# Side-chain edits in a minibinder against bacterial ribokinase

The binder covers a surface of bacterial ribokinase made of several β-strands, their adjoining loops and nearby helices, where aromatic and aliphatic side chains lie among charged ones. The binder has 75 residues and meets this surface with a short strand and two helices.

Target sequence: MKILNYGSLNIDHVYRVPHIVRPGETLSSGDLKLFAGGKGANQSVAIAKTGVEVWHAGKVGGDAQWLLDILKDAGVHTDLVRVWDGPTGHAIIQVAESGENSIVLFGGGNQHIEVGEIEATMESFGTGDVLVLQNEINNVPEIMKAAAKKGMKIYLNPAPFSEEVLSWPLELLDTLVVNETEGMELAKSEGTPEEVLDRLTSRYPDIDIIMTAGKQGAYYGRGKAREYVPIVDAPVVDTTAAGDTFLGYYLASRIAGASPRAAMERATVASSITVSRPGAMESIPTASEVDKKLGL

Starting binder sequence: SGYVDIDPSDARSVSILQTIVQTFERYYEKLLEENPDAEPGDEAWEQIEEARGILEFFQANFAAFYAEYEESQRQ

This is the structural model for those sequences.
Amino acid sequence: MKILNYGSLNIDHVYRVPHIVRPGETLSSGDLKLFAGGKGANQSVAIAKTGVEVWHAGKVGGDAQWLLDILKDAGVHTDLVRVWDGPTGHAIIQVAESGENSIVLFGGGNQHIEVGEIEATMESFGTGDVLVLQNEINNVPEIMKAAAKKGMKIYLNPAPFSEEVLSWPLELLDTLVVNETEGMELAKSEGTPEEVLDRLTSRYPDIDIIMTAGKQGAYYGRGKAREYVPIVDAPVVDTTAAGDTFLGYYLASRIAGASPRAAMERATVASSITVSRPGAMESIPTASEVDKKLGL
Amino acid sequence: SGYVDIDPSDARSVSILQTIVQTFERYYEKLLEENPDAEPGDEAWEQIEEARGILEFFQANFAAFYAEYEESQRQ
């Protein structure tokens, strides 16, 4: 069994500034950090940290070797990442002393995935293999169709939500993972997590649906089957990678044969560790750390 | 998360920033070459204007790191 994560790779430029730059103004920032970013990258690292083998497929420019080195050091296979002659996707982030943020996004290689590349990448995969997807690259429906044709199980976290997700062939999924907002958008309905889950499972009765609901915990549905896991209390320091951690540990547990409830229990413990410490990718726990928290 | 701390006294930090700018400069030049007749309202025009703004931002904001790097080399 092989796990493919076809997803974004970003360079996140984080400038600490006295205030958000105004039109026509130039500010000097002496504090610049470049982060390995993107939900794709974070989810690959989360899967790798569970101890499960993962390949990342995506597209970067020549400006991203240091980013690929970070992924490799975390245990992600990067030999399926393609390099194009343009820039890597990136975010320009200003963080003001007030705590206010300004973010400018550029898709770069993430928006230049070509169908021929998808076909070539998928030649290495087949029945029994798993595909993981988010909503930060182009051609996601084409990747879903190619994976289904190969007999792969497909996990989708449609984050960030966009209207185009409504047109995707979601019936091809094995598992859909959403937060409350994404779930309500997909269901075209406001409601409690249970109400939204009922609508989603009525529309997609043959797939697993996982809804994370912040402090309310996590919910599972398939057809009429339901499971629920409460949040694990933790001091909240940084929630940035909580969802990516949850997905990685949920997936790893499911492929190991755990029930949906047991998988959500482990993923919830992993997320409680993630939120209790700073950083996105660096906050993601190892399997050993999660096992210790569980008393194993 | 995984990150690189940009140190203006460090040649590798400066090289990373230079590679980012140079990659974006080549991309911008290619957009101009491929779209010589782009006009306001065209998708290509919007791409060119977006790319120009980002390139100007990188050039302005990395200049401080280049100046600090050169200062550190005079020690």
């Amino acid at each position: 069994m092989k796990i493919l994560n076809y997803g974004s790779l970003n360079i996140d430029h984080v400038y600490r500034v006295p205030h958000i730059v105004r039109p026509g103004e130039t500010l000097s920032s002496g504090d610049l950090k470049l982060f390995a970013g993107g939900k794709g990258a974070n989810q690959s690292v989360a899967i790798a940290k569970t101890g499960v083998e993962v390949w990342h497929a995506g597209k970067v420019g020549g400006d991203a070797q240091w980013l690929l080195d970070i992924l490799k050091d975390a245990g992600v296979h990067t030999d399926l990442v393609r390099v194009w002659d343009g820039p890597t996707g990136h975010a320009i982030i200003q963080v003001a002393e007030s705590g206010e943020n300004s973010i400018v996004l550029f898709g770069g290689g993430n928006q230049h995935i070509e169908v021929g590349e998808i076909e070539a990448t998928m030649e290495s995969f087949g029945t029994g293999d798993v595909l993981v997807l988010q909503n930060e690259i182009n051609n996601v429906p084409e990747i879903m169709k190619a994976a289904a044709k190969k007999g792969m199980k497909i996990y989708l976290n449609p984050a960030p939500f966009s209207e185009e997700v409504l047109s995707w062939p979601l019936e091809l999924l094995d598992t859909l993972v959403v937060n409350e907002t994404e779930g309500m958008e997909l269901a075209k309905s406001e409601g409690t997590p249970e109400e939204v889950l009922d609508r989603l499972t009525s529309r997609y009765p043959d797939i697993d649906i996982i809804m994370t609901a912040g402090k309310q915990g996590a919910y599972y549905g398939r057809g009429k089957a339901r499971e629920y896991v409460p949040i694990v209390d933790a001091p909240v320091v940084d929630t940035t990678a909580a969802g990516d951690t949850f997905l990685g540990y949920y997936l790893a547990s499911r492929i190991a044969g755990a029930s949906p409830r047991a998988a959500m229990e482990r993923a919830t413990v992993a997320s409680s560790i993630t939120v209790s410490r700073p950083g996105a990718m660096e906050s993601i726990p190892t399997a050993s750390e999660v096992d210790k928290k569980l008393g194993l | 998360s995984g990150y690189v701390d940009i140190d203006p006294s460090d040649a590798r930090s400066v090289s990373i920033l230079q590679t980012i700018v140079q990659t974006f400069e080549r991309y911008y030049e290619k957009l101009l070459e491929e779209n010589p007749d782009a006009e306001p309202g065209d998708e290509a025009w919007e791409q060119i204007e977006e790319a120009r703004g980002i390139l100007e931002f990188f050039q302005a904001n990395f200049a401080a790191f280049y100046a600090e790097y050169e200062e550190s080399q005079r020690q």

All structures and binding effects described here are computed, and none has been measured. Each design is compared with the template, the best design up to that point, which is initially the starting binder.

## Y3->L/I20->L

Y3->L/I20->L is predicted to impair binding severely. On the binder's strand, L3 keeps the tyrosine's contacts with target K33 and F35 but no longer reaches E282. In the first helix, L20 still meets target H13 and adds D63. These modest changes do not explain so large a loss, and both edits are dropped.

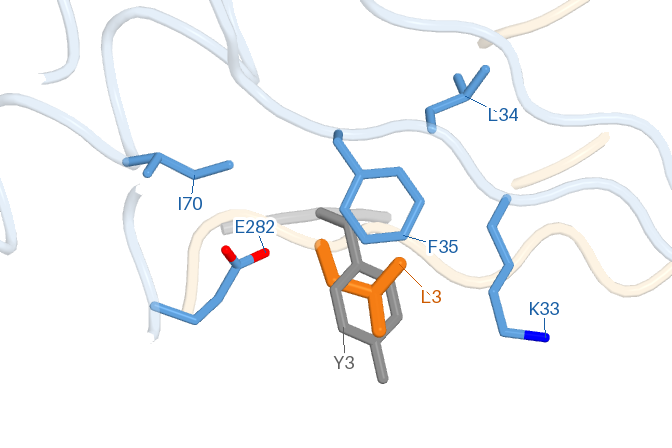
Y3->L beside target K33, F35 and E282, with the old side chain in gray, the new one in orange and target residues in blue. Dashes in these pictures mark polar contacts in a single prediction; a bond that most other predictions lack is treated as absent in the text.

## I16->K/A64->F/F65->H

This design is expected to bind more weakly and is set aside. Binder K16 lies against target W66 as the isoleucine did, but brings a charge to a hydrophobic contact. In the second helix, F64 gains target S28, while H65 only grazes the L32 that phenylalanine covered. Poorer nonpolar packing may be the cost.

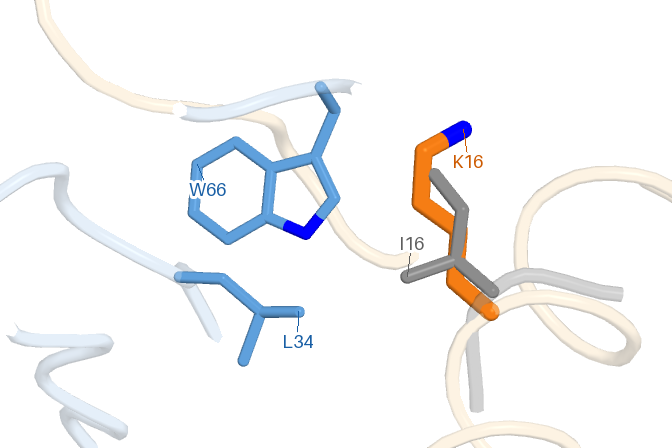
I16->K with target L34 and W66.

## S1->M/V4->I/F24->Y

Together these edits are expected to hurt, so the template stays. Binder M1 only brushes target K49 and E282, and I4 preserves the backbone hydrogen bond to L34 and the contact with W66. Binder Y24 keeps target P87 and H90 but loses F106, as do binder E50 and I54. Uncovering that aromatic ring is a plausible cause.

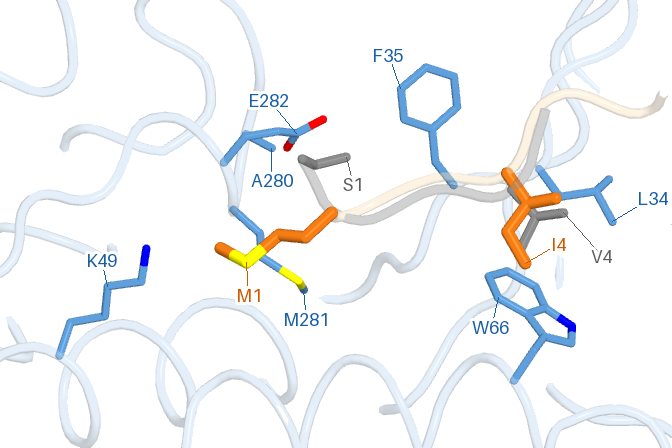
V4->I and S1->M near target L34, W66 and E282.

## I6->V

I6->V is predicted to improve binding and becomes the template. In the loop after the binder's strand, valine retains the backbone hydrogen bond to target L32 and the packing against L32 and L34. Binder I20 gains target I11, while binder Y3 loses E282. The smaller side chain may let its neighbors settle differently, but the local contacts offer no clear explanation.

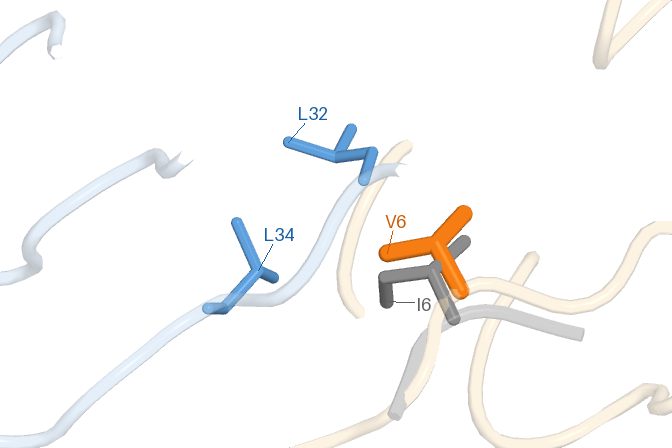
I6->V with target L32 and L34.

## K30->R

Predicted binding is essentially unchanged by K30->R, and lysine is retained. Either side chain forms a salt bridge from the binder's first helix to target D85. Arginine also lies against D85 and hydrogen-bonds to its backbone without evident benefit, suggesting that either positive residue serves.

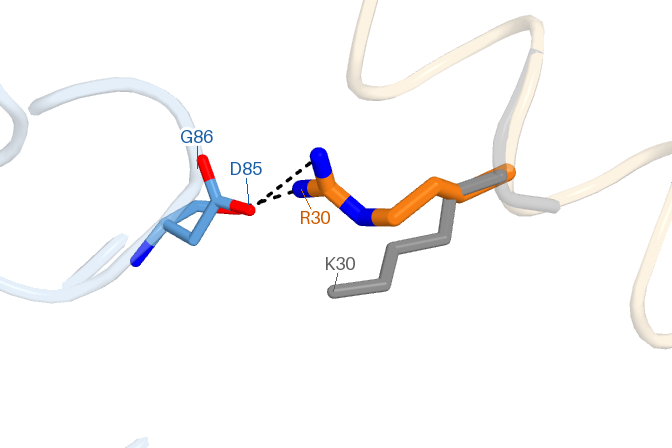
K30->R with target D85 and G86.

## I20->M/F65->A

The design with I20->M/F65->A is predicted to bind much more weakly and is discarded. Binder I20 touches target I11, H13 and D63, whereas methionine keeps only H13. Binder A65 is too short to hold the phenylalanine's contact with target L32. Both helices thus give up packing, and either loss could dominate.

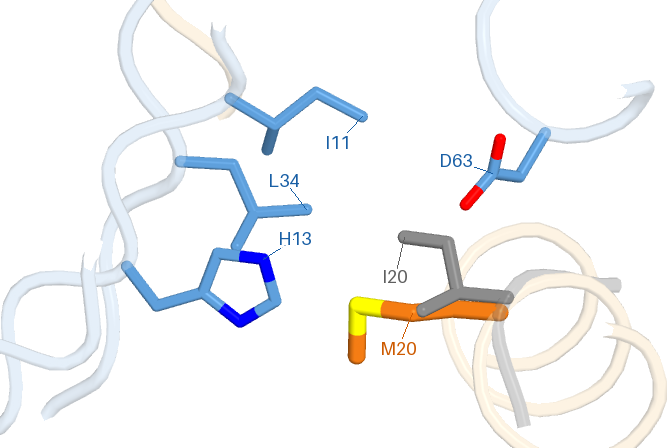
I20->M among target I11, H13 and D63.

## T23->V/F24->W/N61->Y

These edits are expected to help, and all three enter the template. Binder V23 adds target G62 to the threonine's contacts with D63 and P87. Binder W24 keeps P87, H90 and F106, and its indole offers a hydrogen bond to H90 that phenylalanine cannot make.

In the second helix, N61 rested only on target Y15; Y61 also spans L27, S29 and L32 and hydrogen-bonds to the G30 backbone. Binder I54 gains target I92 and V104. Broader packing with added hydrogen bonds probably underlies the gain, though no edit can be credited alone.

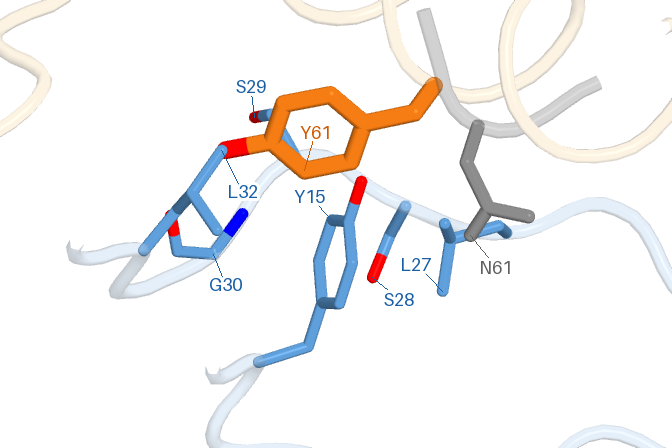
N61->Y with target Y15, L27, S29, G30 and L32.

## L17->F/I54->T/F57->M

This combination is predicted to impair binding and is not kept. Binder F17 reaches target Y15 and L32 from a position that made little contact. However, the smaller, polar T54 largely withdraws from target I92, V104 and F106, and M57 keeps I92 while losing Y15 and L27. The hydrogen bond from binder W24 to target H90 also disappears. Thinner coverage of the hydrophobic strands probably outweighs the additions.

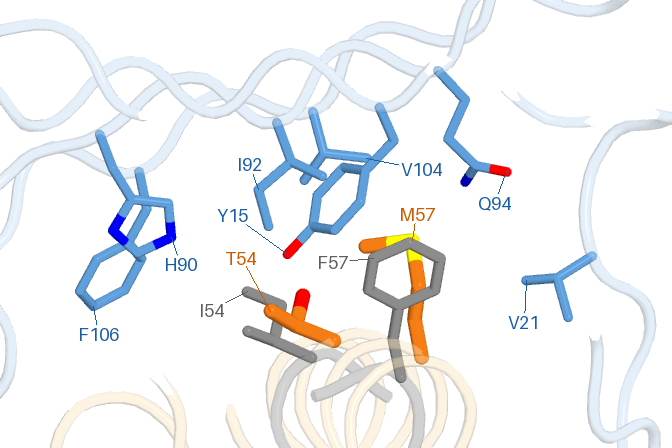
F57->M and I54->T facing target Y15, I92, V104 and F106.

## Y3->R/K30->R/F57->H

No appreciable change in binding is predicted for this design, so the template stands. Binder R3 keeps target K33 and F35 and adds a salt bridge to E282, while R30 keeps the bridge to D85. Binder H57 preserves the ring contacts with target Y15, L27 and I92 and hydrogen-bonds to Y15. Losses elsewhere, including the backbone bond from binder V6 to target L32, may offset these gains.

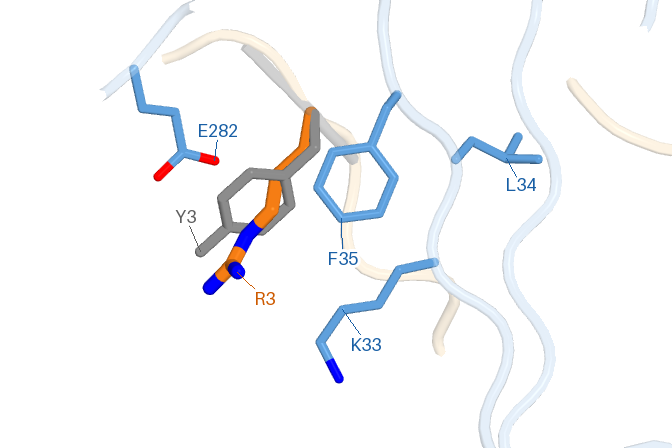
Y3->R with target K33, F35 and E282.

## G2->W/L17->R

G2->W/L17->R is expected to hurt binding greatly, and neither edit survives. Binder W2 reaches target V45, K49, I70, A74, M281 and E282, but the glycine's backbone hydrogen bond to A36 is gone, as is that from binder V6 to target L32. Binder R17 places a charged side chain against target L32 and L34. The added bulk may pry the binder's strand from its partner, a cost that new packing does not repay.

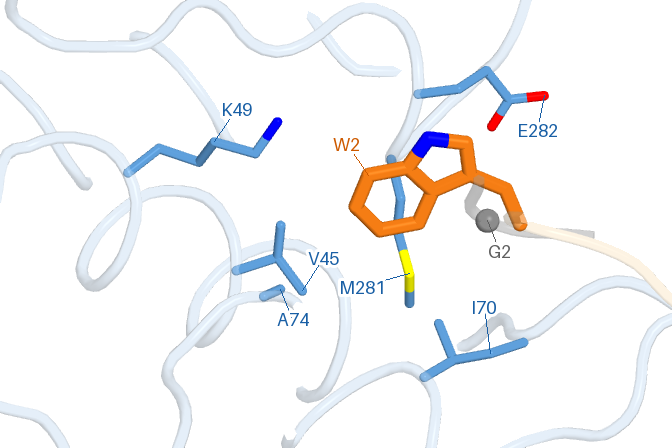
G2->W among target V45, K49, I70, M281 and E282.

## V23->S/F57->L/Y61->H

A large drop in predicted binding follows these edits, which are rejected. Binder S23 keeps only target P87, and L57 has no stable contact where phenylalanine covered Y15, L27 and I92. Binder H61 packs against and hydrogen-bonds to target Y15, but surrenders the tyrosine's other partners. Smaller side chains appear to leave too much surface uncovered.

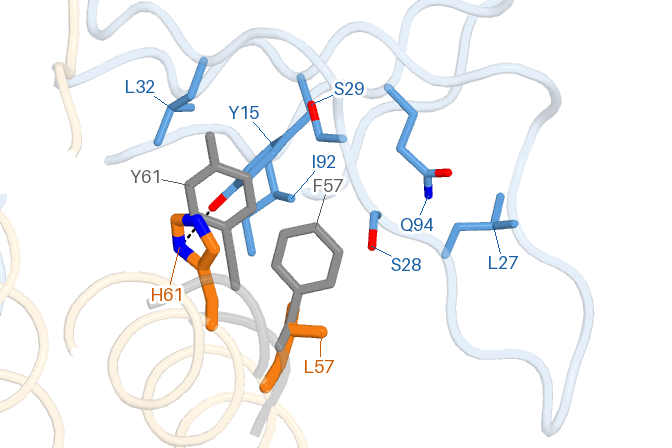
Y61->H and F57->L near target Y15, L27, L32 and I92.

## Y3->E

With Y3->E, binding is predicted to stay about level, and tyrosine remains. Binder E3 still contacts target F35 and forms a salt bridge to K33, but binder D5 loses its own bridge to that lysine. The new carboxylate also sits near the like charge of target E282. Since neither charge has brought a gain here, position 3 seems fairly tolerant.

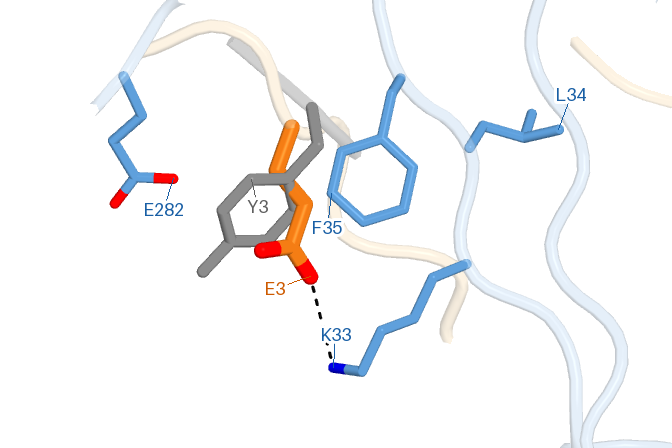
Y3->E with target K33, F35 and E282.

## I16->P/F57->R

This pair is predicted to impair binding drastically and is abandoned. The complex cannot be modelled with confidence, so the new contacts are unknown. Proline could distort the binder's first helix where I16 meets target W66, and R57 would bring charge to the patch formed by target Y15, L27 and I92. Both explanations are conjecture.

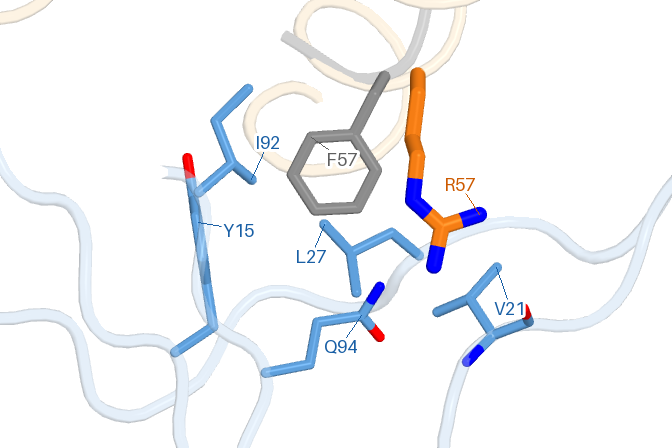
F57->R overlaid on the template's pose, with target Y15, L27 and I92.

## V6->M/F58->L

The V6->M/F58->L design is predicted to bind more tightly and becomes the template. Binder M6 keeps the backbone bond to target L32 and the packing on L32 and L34. Binder L58 sits only loosely by target H13, Y15 and I92, whereas phenylalanine pressed against H13, H90 and I92. The contacts do not account for the gain, and the two edits cannot be separated.

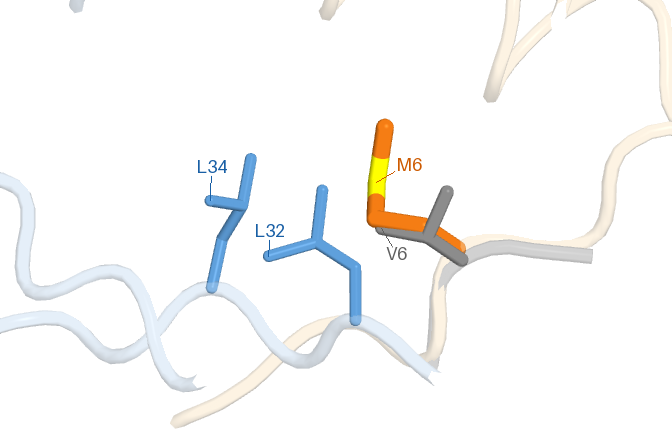
V6->M with target L32 and L34.

## L17->F

On its own, L17->F is expected neither to help nor to hurt, and leucine is kept. The ring firms up a marginal contact between the binder's first helix and target L32. This neutral result suggests that the earlier loss with L17->F/I54->T/F57->M arose at positions 54 or 57, although the template has since changed.

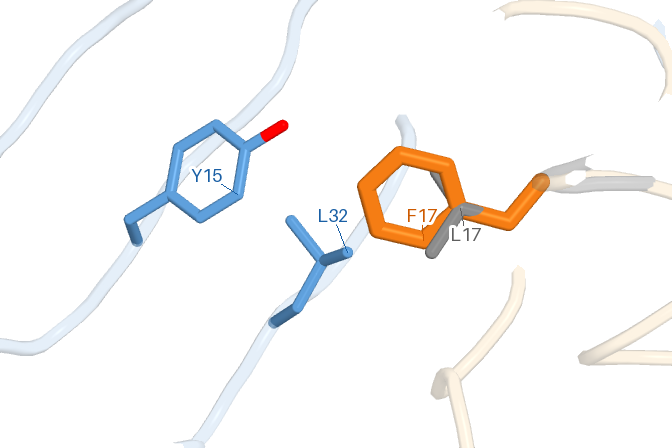
L17->F with target Y15 and L32.

## The resulting design

The best design carries I6->M/T23->V/F24->W/F58->L/N61->Y relative to the start. It is predicted to bind far more tightly, and its interface is modelled with confidence.

Final binder sequence: SGYVDMDPSDARSVSILQTIVQVWERYYEKLLEENPDAEPGDEAWEQIEEARGILEFLQAYFAAFYAEYEESQRQ

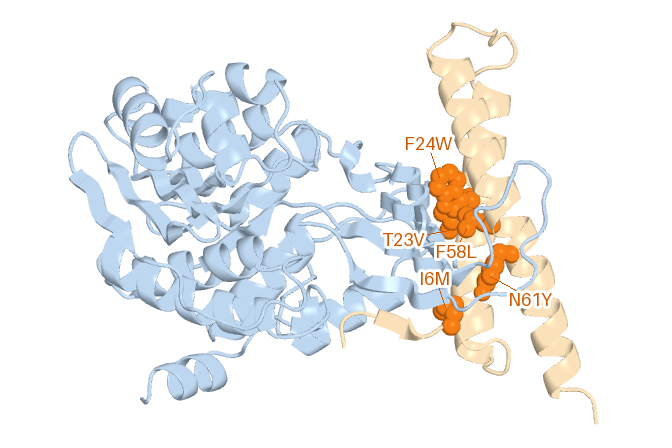
The final complex, with the target in pale blue, the binder in pale orange and side chains that differ from the start as orange spheres.

## What the target wants from a binder

The predictions favor a strand whose backbone pairs with target A36, L34 and L32 through binder positions 2, 4 and 6. Glycine suits position 2 and a nonpolar residue suits position 6, while position 3 accepts tyrosine or either charge.

In the binder's first helix, the favored pattern is isoleucine at 16 against target W66, isoleucine at 20 near I11 and D63, valine at 23 by P87, tryptophan at 24 on H90 and F106, and a positive residue at 30 facing D85. In the second, it is isoleucine at 54 over target I92, V104 and F106, an aromatic ring at 57 on Y15 and L27, and tyrosine at 61 reaching the G30 backbone. Position 58 need not be aromatic.

The predictions disfavor bulk at binder position 2, charge or proline at 16, replacing I20 with leucine or methionine, and smaller or more polar residues that uncover the target's hydrophobic strands. These warnings come from combined edits, so each is provisional. Extra contacts alone do not ensure better predicted binding, particularly when backbone pairing is lost.